User: My target is an ASCH domain-containing protein from Bifidobacterium: MTAKMRDEFAFLIRDGKKHYEIRAESLDGAQAIRYVSAIDGRELGMYRIGKASRRGRDDDDALICLAAISPDDFHDLFPRPEEGGPSILWVAEILEPITVEQLMEEKR

My starting nanobody is: QLQLVESGGGLVQAGGSMRLSCAASGSISNYEMGWHRQAPGKQRELVAAIFYGATYYDDSVKGRFTISRDNTKNTVYLQMNSLKVEDTAVYYCARPVPGSPGGYYWGQGTQVTVSS

Predicted structure:
Amino acid sequence: MTAKMRDEFAFLIRDGKKHYEIRAESLDGAQAIRYVSAIDGRELGMYRIGKASRRGRDDDDALICLAAISPDDFHDLFPRPEEGGPSILWVAEILEPITVEQLMEEKR
Amino acid sequence: QLQLVESGGGLVQAGGSMRLSCAASGSISNYEMGWHRQAPGKQRELVAAIFYGATYYDDSVKGRFTISRDNTKNTVYLQMNSLKVEDTAVYYCARPVPGSPGGYYWGQGTQVTVSS
């Protein structure tokens, strides 16, 4: 799965400070995620992910804790449902970095 | 090299309470700290986490467990109330490894046994 991400959040992953992917789009069945810059589409990293699960968007503290970003940034990305945002978010643990080459070898 | 030492585990009757502590040899203030548990024959699972003022709880413990931290003592706590036999596990404290995506430092664990 390829996903857009703000550069600073991808740096949190690279630096070992952010360990969970949270997204409105379904992560069901995804085993890896490739991040590209929301600004210029540049590669930011590719990671194996754990089994995805769903959480209610109204579970703010839990989602912010797992997202490891500021509450303001979290709200900007995921407005409340009464403001037109999603009612459900997908959550998966971010695991080890992986390359396209490694992923292709595993799928052979 | 960060060291994490869990303490406070033991034997307790169902319905009882217990408080776990995790002492870190270095700073925890800028990290998401977590308690994980591993029951016999099961995979290790995240039980609770804390990141600054935000907290996460697994659905199986929500309303019964409370995570907290004292950054001046580099210590994380897990208050466990209304304990169930299903809470029996080895409990591990975890802190992220800087520069290692997906990497954690782990403690050696503390056994919690809940008897009926």

How does it sit?

Reply: Its CDR2 lies against the target helix bearing Ala62, Cys65 and Leu66, while CDR3 reaches target Asp15, His19 and their surroundings. Framework Leu46 rests on target Tyr20, and binder Lys62 pairs with target Asp59. All structures and effects on binding here are computed, not measured. Numbering is sequential along each chain, not an antibody scheme.

User: Binder Asn30, in CDR1, has no steady target contact. Does the p.Asn30Gly variant bind less well than the start?

Reply: No, it is predicted to bind better and becomes the running best. Glycine makes no steady contact either, so any benefit may lie in loop shape.

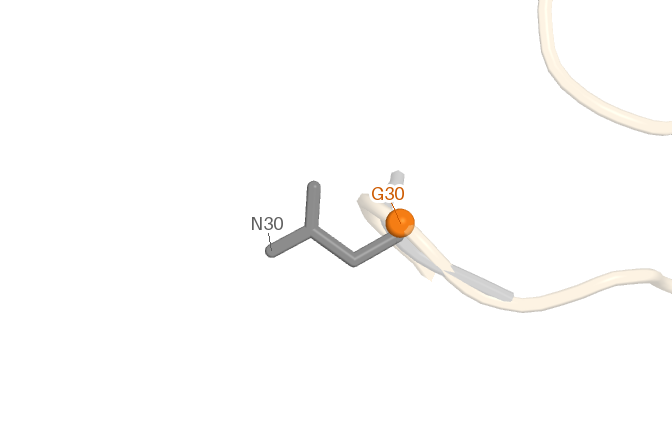
Binder p.Asn30Gly, with the old side chain gray and the new orange; target residues, otherwise blue, are too distant to draw. Here and below, any dashes link polar atoms that lie close in one sampled model; the discussion ignores those that don't recur across predictions.

User: In CDR2, Tyr56 packs against target Arg55, Ala62, Cys65 and Leu66; CDR3's Val97 grazes target Asp15 and Gly16. Would p.Tyr56Leu with p.Val97Ser bind better or worse than the running best?

Reply: Far worse, by prediction, with no reliable placement. Losing the broad aromatic contact is a plausible cause, though neither substitution is isolated.

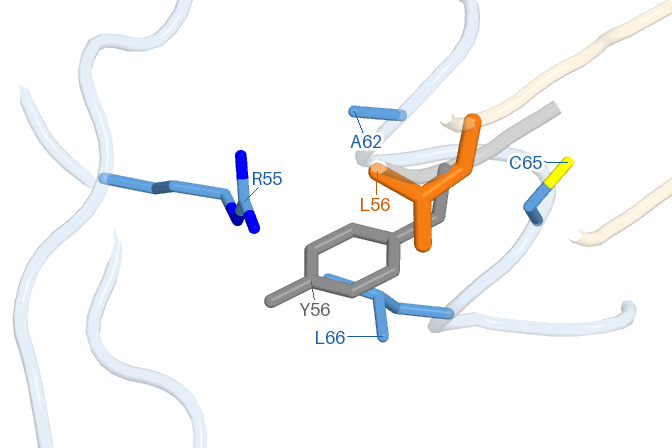
Binder p.Tyr56Leu with target Arg55, Ala62, Cys65 and Leu66.

User: Binder Ala54 meets target Ile64 and Cys65, and CDR3's Pro101 meets target Arg14, Tyr47 and Pro97. Tell me what p.Ala54Asp with p.Pro101Met does to affinity.

Reply: It lowers predicted affinity sharply, leaving the pose uncertain. A charge against the nonpolar helix face, lost proline rigidity, or both could be responsible.

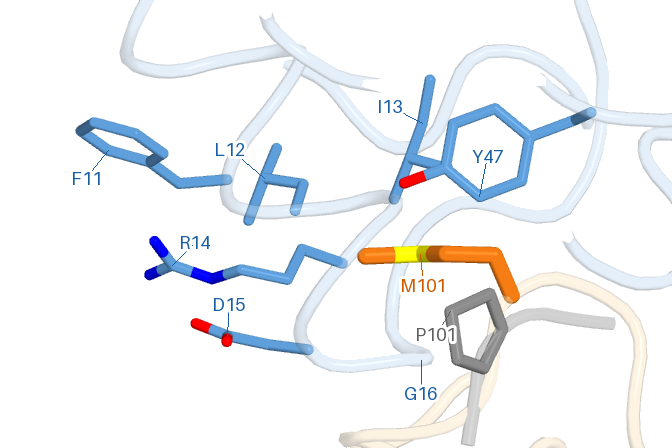
Binder p.Pro101Met laid onto the earlier pose, with target Phe11 through Gly16 and Tyr47.

User: CDR3's Tyr104 packs against and hydrogen-bonds to target His19. Briefly: p.Tyr104His and binding?

Reply: Impairs it, in the prediction. No dependable pose emerges, but a smaller, more polar ring may cover that histidine poorly.

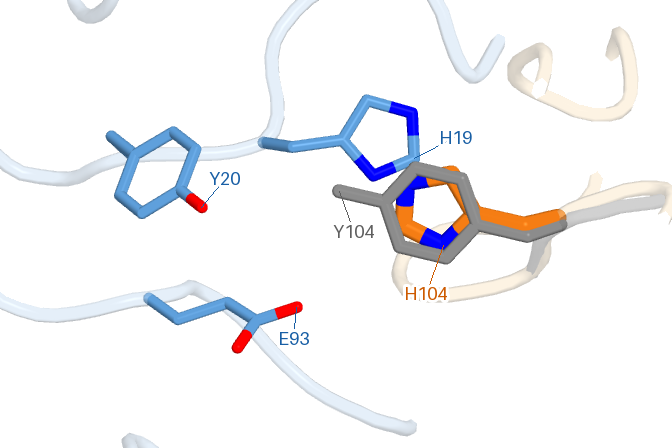
Binder p.Tyr104His with target His19, Tyr20 and Glu93.

User: Binder Val97 still skims target Asp15 and Gly16, and Tyr104 holds target His19. So if I introduce p.Val97Leu and p.Tyr104Trp, does binding go down?

Reply: No, predicted binding goes up, and both carry forward. Leucine stays peripheral, while tryptophan keeps the hydrogen bond and packing with target His19. Its larger ring may fit better, but the credit cannot be divided.

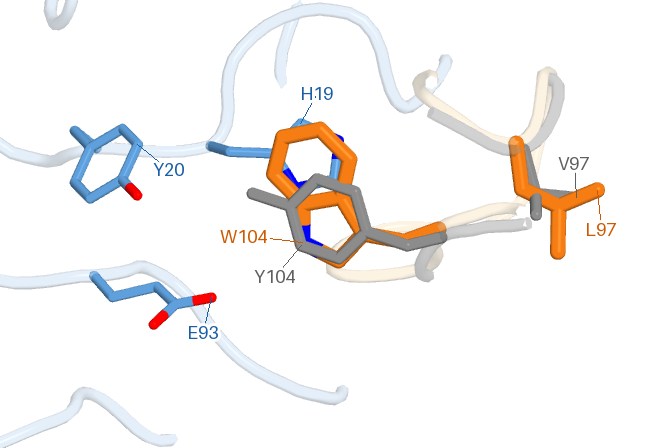
Binder p.Tyr104Trp and p.Val97Leu with target His19, Tyr20 and Glu93.

User: CDR1's Glu32 lies against target Cys65. Does the p.Glu32Ile variant bind less well than the running best?

Reply: No, it is expected to bind better, and it is kept. Isoleucine touches the same cysteine, probably suiting that nonpolar spot better than a carboxylate, which is costly to remove from water.

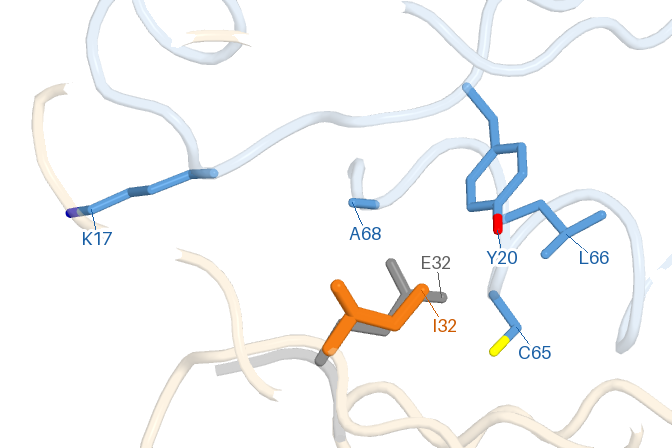
Binder p.Glu32Ile with target Lys17, Tyr20, Cys65, Leu66 and Ala68.

User: CDR3's Pro96 rests on target His19. Would p.Pro96Glu bind better or worse?

Reply: Far worse, as modelled. Glutamate reaches target Lys17 and His19, but binder Ile32 loses target Cys65. Proline may hold a loop shape that supports both patches.

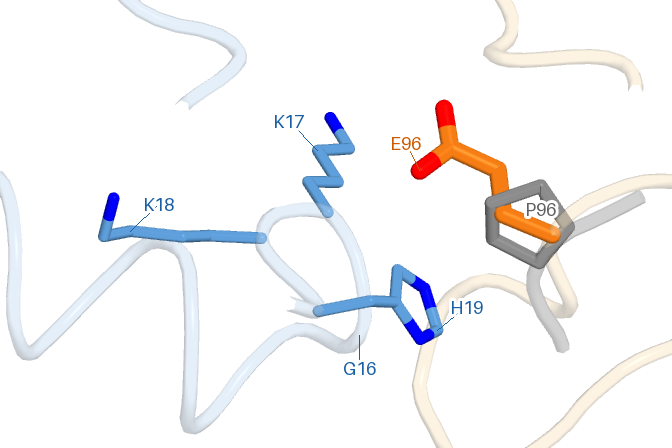
Binder p.Pro96Glu with target Gly16, Lys17, Lys18 and His19.

User: Binder Ile32 touches target Cys65, and Trp104 now hydrogen-bonds to target Glu93 as well as His19. Tell me what p.Ile32Tyr with p.Trp104Tyr does to affinity.

Reply: It lowers computed affinity. Binder Tyr32 contacts target Cys65 and Leu66, while Tyr104 keeps target His19 but lacks the Glu93 bond. That loss or the added bulk at 32 could be the cause.

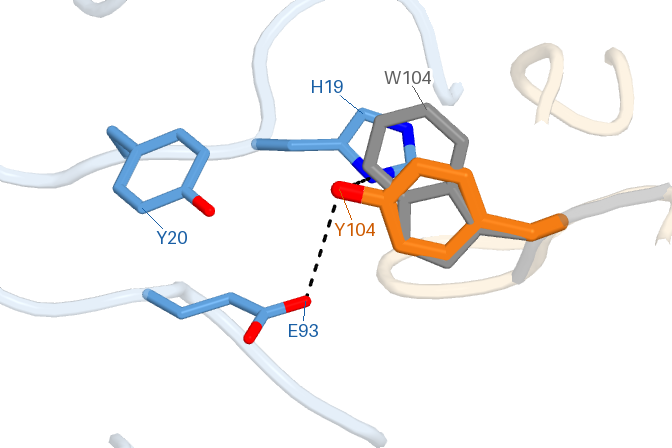
Binder p.Trp104Tyr with target His19, Tyr20 and Glu93.

User: CDR2's Tyr57 only brushes target Arg55. So if I introduce p.Tyr57Lys, does binding go down?

Reply: No, it is predicted to hold steady. A backbone hydrogen bond to target Arg55 appears without evident benefit, and tyrosine stays.

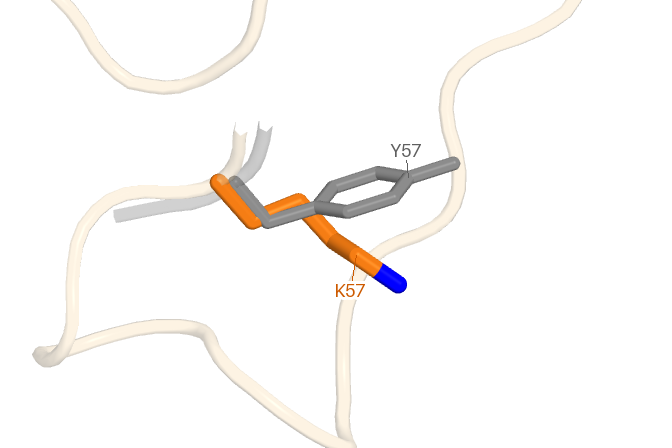
Binder p.Tyr57Lys, with no target residue near enough to draw.

User: Binder Tyr57 grazes target Arg55, as CDR3's Gly103 does target His19. Briefly: p.Tyr57Leu plus p.Gly103Asp and binding?

Reply: Impairs modelled binding. Both positions stay marginal, and binder Pro101 gains target Ile13, so the contacts do not explain the decline.

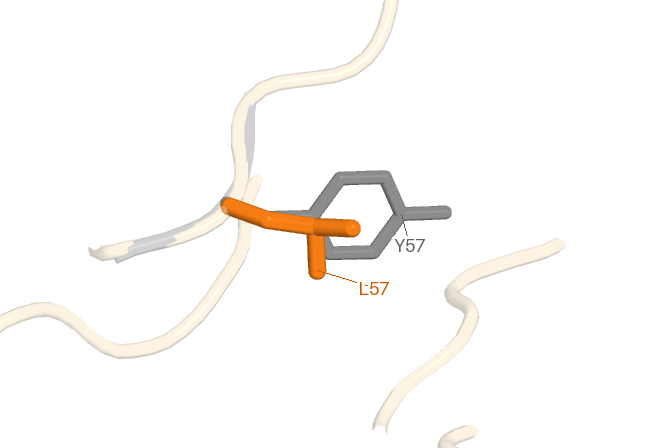
Binder p.Tyr57Leu, with no target residue within drawing range.

User: Binder Thr55 hydrogen-bonds to target Asp61 and Ala62, and Trp104 to target His19 and Glu93. Does p.Thr55Gly with p.Trp104Tyr bind less well than the running best?

Reply: Yes, much less well, by prediction. Tyrosine keeps both partners, while glycine retains the backbone bond to target Ala62 but loses Asp61. A looser CDR2 and a smaller ring may both contribute.

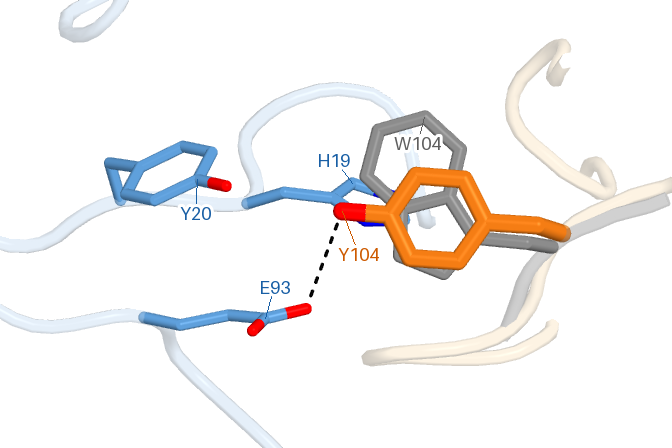
Binder p.Trp104Tyr beside target His19, Tyr20 and Glu93.

User: CDR2's Gly53 hardly reaches target Asp61. Would p.Gly53Arg bind better or worse?

Reply: Neither; the prediction is about the same, so glycine stays. Arginine finds no lasting partner and probably faces solvent.

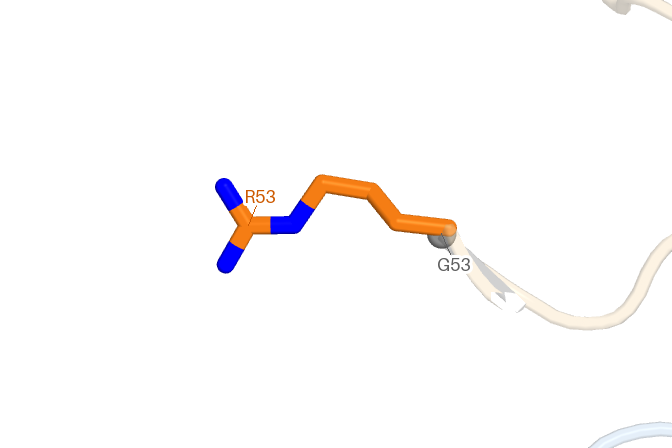
Binder p.Gly53Arg, with no target residue close enough to show.

User: CDR3's Gly102 lightly touches target His19, Ile94 and Leu95. Tell me what p.Gly102Glu does to affinity.

Reply: It greatly lowers expected affinity. Glutamate meets target Leu95 and Glu96, and binder Trp104 loses its hydrogen bond to target His19. Binder Pro101 trades target Arg14 for Ile13 and a backbone bond to His19, while binder Ile32 gains target Leu66. Crowding or repulsion from target Glu96 may be shifting the loop.

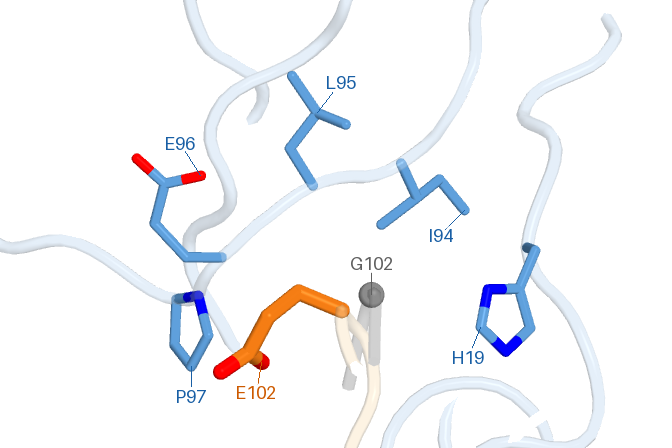
Binder p.Gly102Glu with target His19 and Ile94 through Pro97.

User: CDR2's Phe51 covers target Cys65, Ala68 and Ile69. Briefly: p.Phe51Tyr and binding?

Reply: No appreciable predicted effect, so phenylalanine remains. Tyrosine keeps the packing and adds a hydrogen bond to the backbone of target Ala68, perhaps merely replacing one to water.

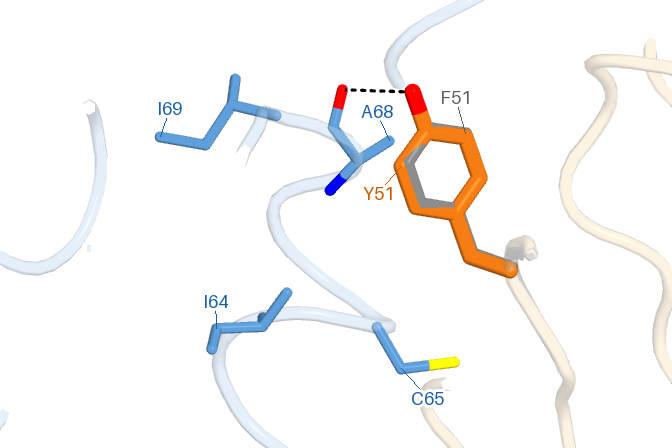
Binder p.Phe51Tyr with target Ile64, Cys65, Ala68 and Ile69.

User: In CDR2, Ala49 just grazes target Cys65, and Tyr57 target Arg55. So if I introduce p.Ala49Leu and p.Tyr57Glu, does binding go down?

Reply: Yes, computed binding drops steeply. Leucine reaches target Tyr20, glutamate has no stable contact, and binder Ile32 loses target Cys65. Leucine may wedge the surfaces apart, though the new charge could also matter.

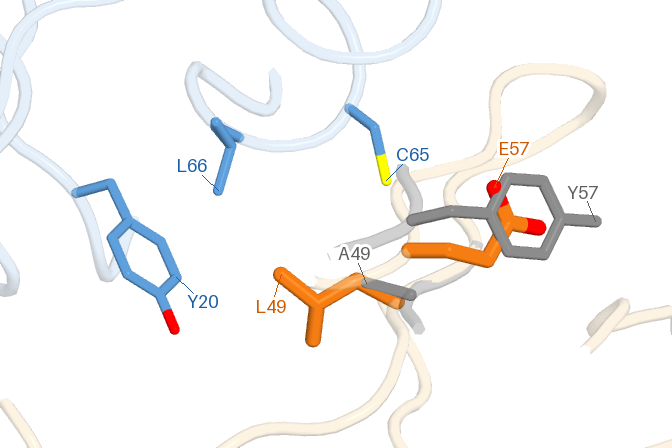
Binder p.Ala49Leu and p.Tyr57Glu with target Tyr20, Cys65 and Leu66.

User: CDR1's Tyr31 has no persistent target contact. Does the p.Tyr31Arg variant bind less well than the running best?

Reply: Yes, it is predicted to bind far less well. Arginine has no persistent partner either, so contacts leave this unexplained.

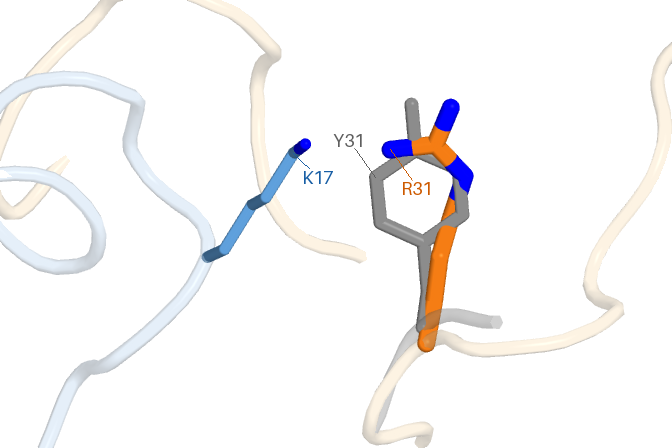
Binder p.Tyr31Arg with target Lys17.

User: Back to binder Phe51, over target Cys65, Ala68 and Ile69. Would p.Phe51Thr bind better or worse?

Reply: Worse, as modelled. Threonine touches target Cys65 and hydrogen-bonds to its backbone, and binder Ile32 gains target Leu66. Packing against target Ala68 and Ile69 is lost, however, suggesting that an aromatic ring's reach matters more.

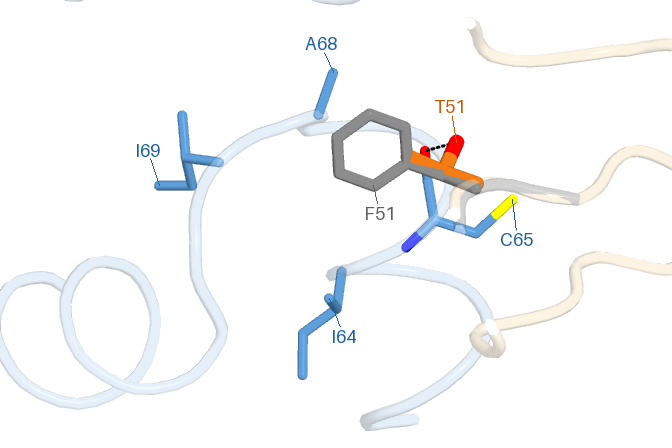
Binder p.Phe51Thr with target Ile64, Cys65, Ala68 and Ile69.

User: CDR3's Gly99 bonds backbone to backbone with target Asp15. Tell me what p.Gly99Arg does to affinity.

Reply: It leaves predicted affinity about unchanged and is not kept. The bond persists, and binder Pro101 gains target Ile13. A main-chain contact presumably depends little on this side chain.

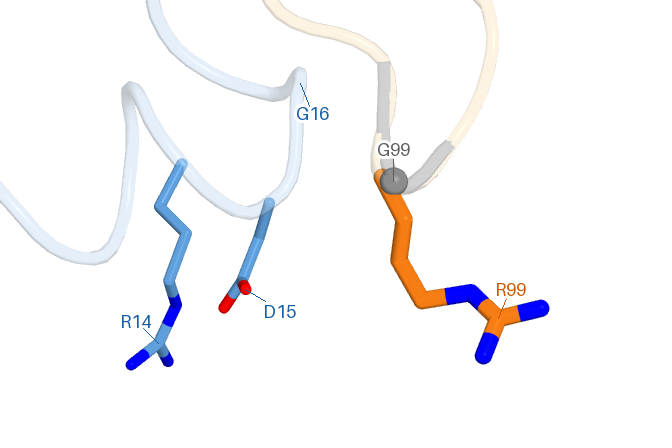
Binder p.Gly99Arg with target Arg14, Asp15 and Gly16.

User: Binder Thr55 has backbone hydrogen bonds with target Asp61 and Ala62, plus a side-chain bond to Asp61. Briefly: p.Thr55His and binding?

Reply: Essentially no computed effect, so threonine stays. Histidine keeps only the backbone bonds, which suggests the hydroxyl is dispensable.

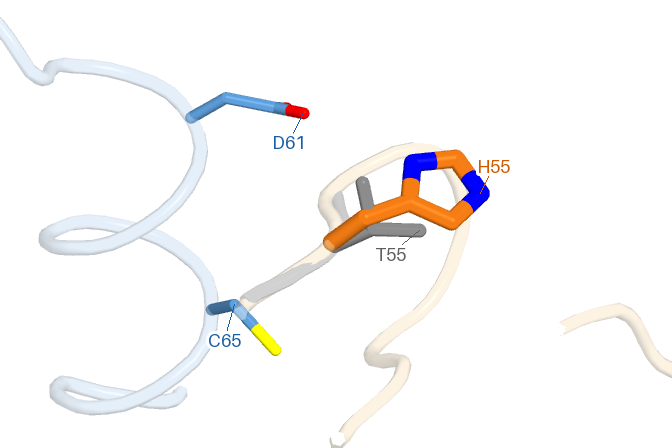
Binder p.Thr55His with target Asp61 and Cys65.

User: Which design is best overall?

Reply: The one carrying p.Asn30Gly, p.Glu32Ile, p.Val97Leu and p.Tyr104Trp. It is predicted to bind far better than the start, with a confidently modelled interface.

Its sequence is: QLQLVESGGGLVQAGGSMRLSCAASGSISGYIMGWHRQAPGKQRELVAAIFYGATYYDDSVKGRFTISRDNTKNTVYLQMNSLKVEDTAVYYCARPLPGSPGGWYWGQGTQVTVSS

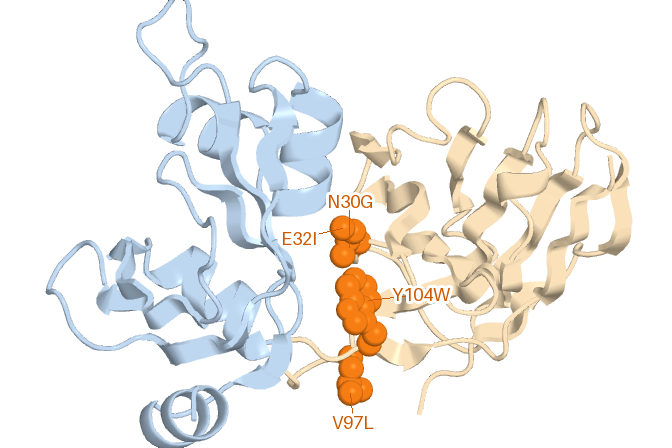
The final complex, with the target pale blue, the binder pale orange and side chains that differ from the start as orange spheres.

User: What does this target want from a binder?

Reply: The predictions favor nonpolar cover around target Cys65: isoleucine at binder position 32, an aromatic ring at 51, and probably Tyr56 and a small Ala54, though those two change only in paired substitutions. Around target His19 they favor binder Pro96 and a large hydrogen-bonding aromatic at 104, with tryptophan doing best alongside Leu97. Binder Pro101, against target Arg14, Tyr47 and Pro97, also seems worth keeping.

Binder positions 55 and 99 appear to work through their backbones and tolerate histidine and arginine respectively. The predictions also favor binder Gly30 and Tyr31, although neither has a steady contact. They disfavor glutamate at 32, 96 or 102, smaller side chains at 51 or 104, and possibly bulk at 49. An added hydrogen bond alone does not reliably improve predicted binding, so preserve the packing at both target patches first.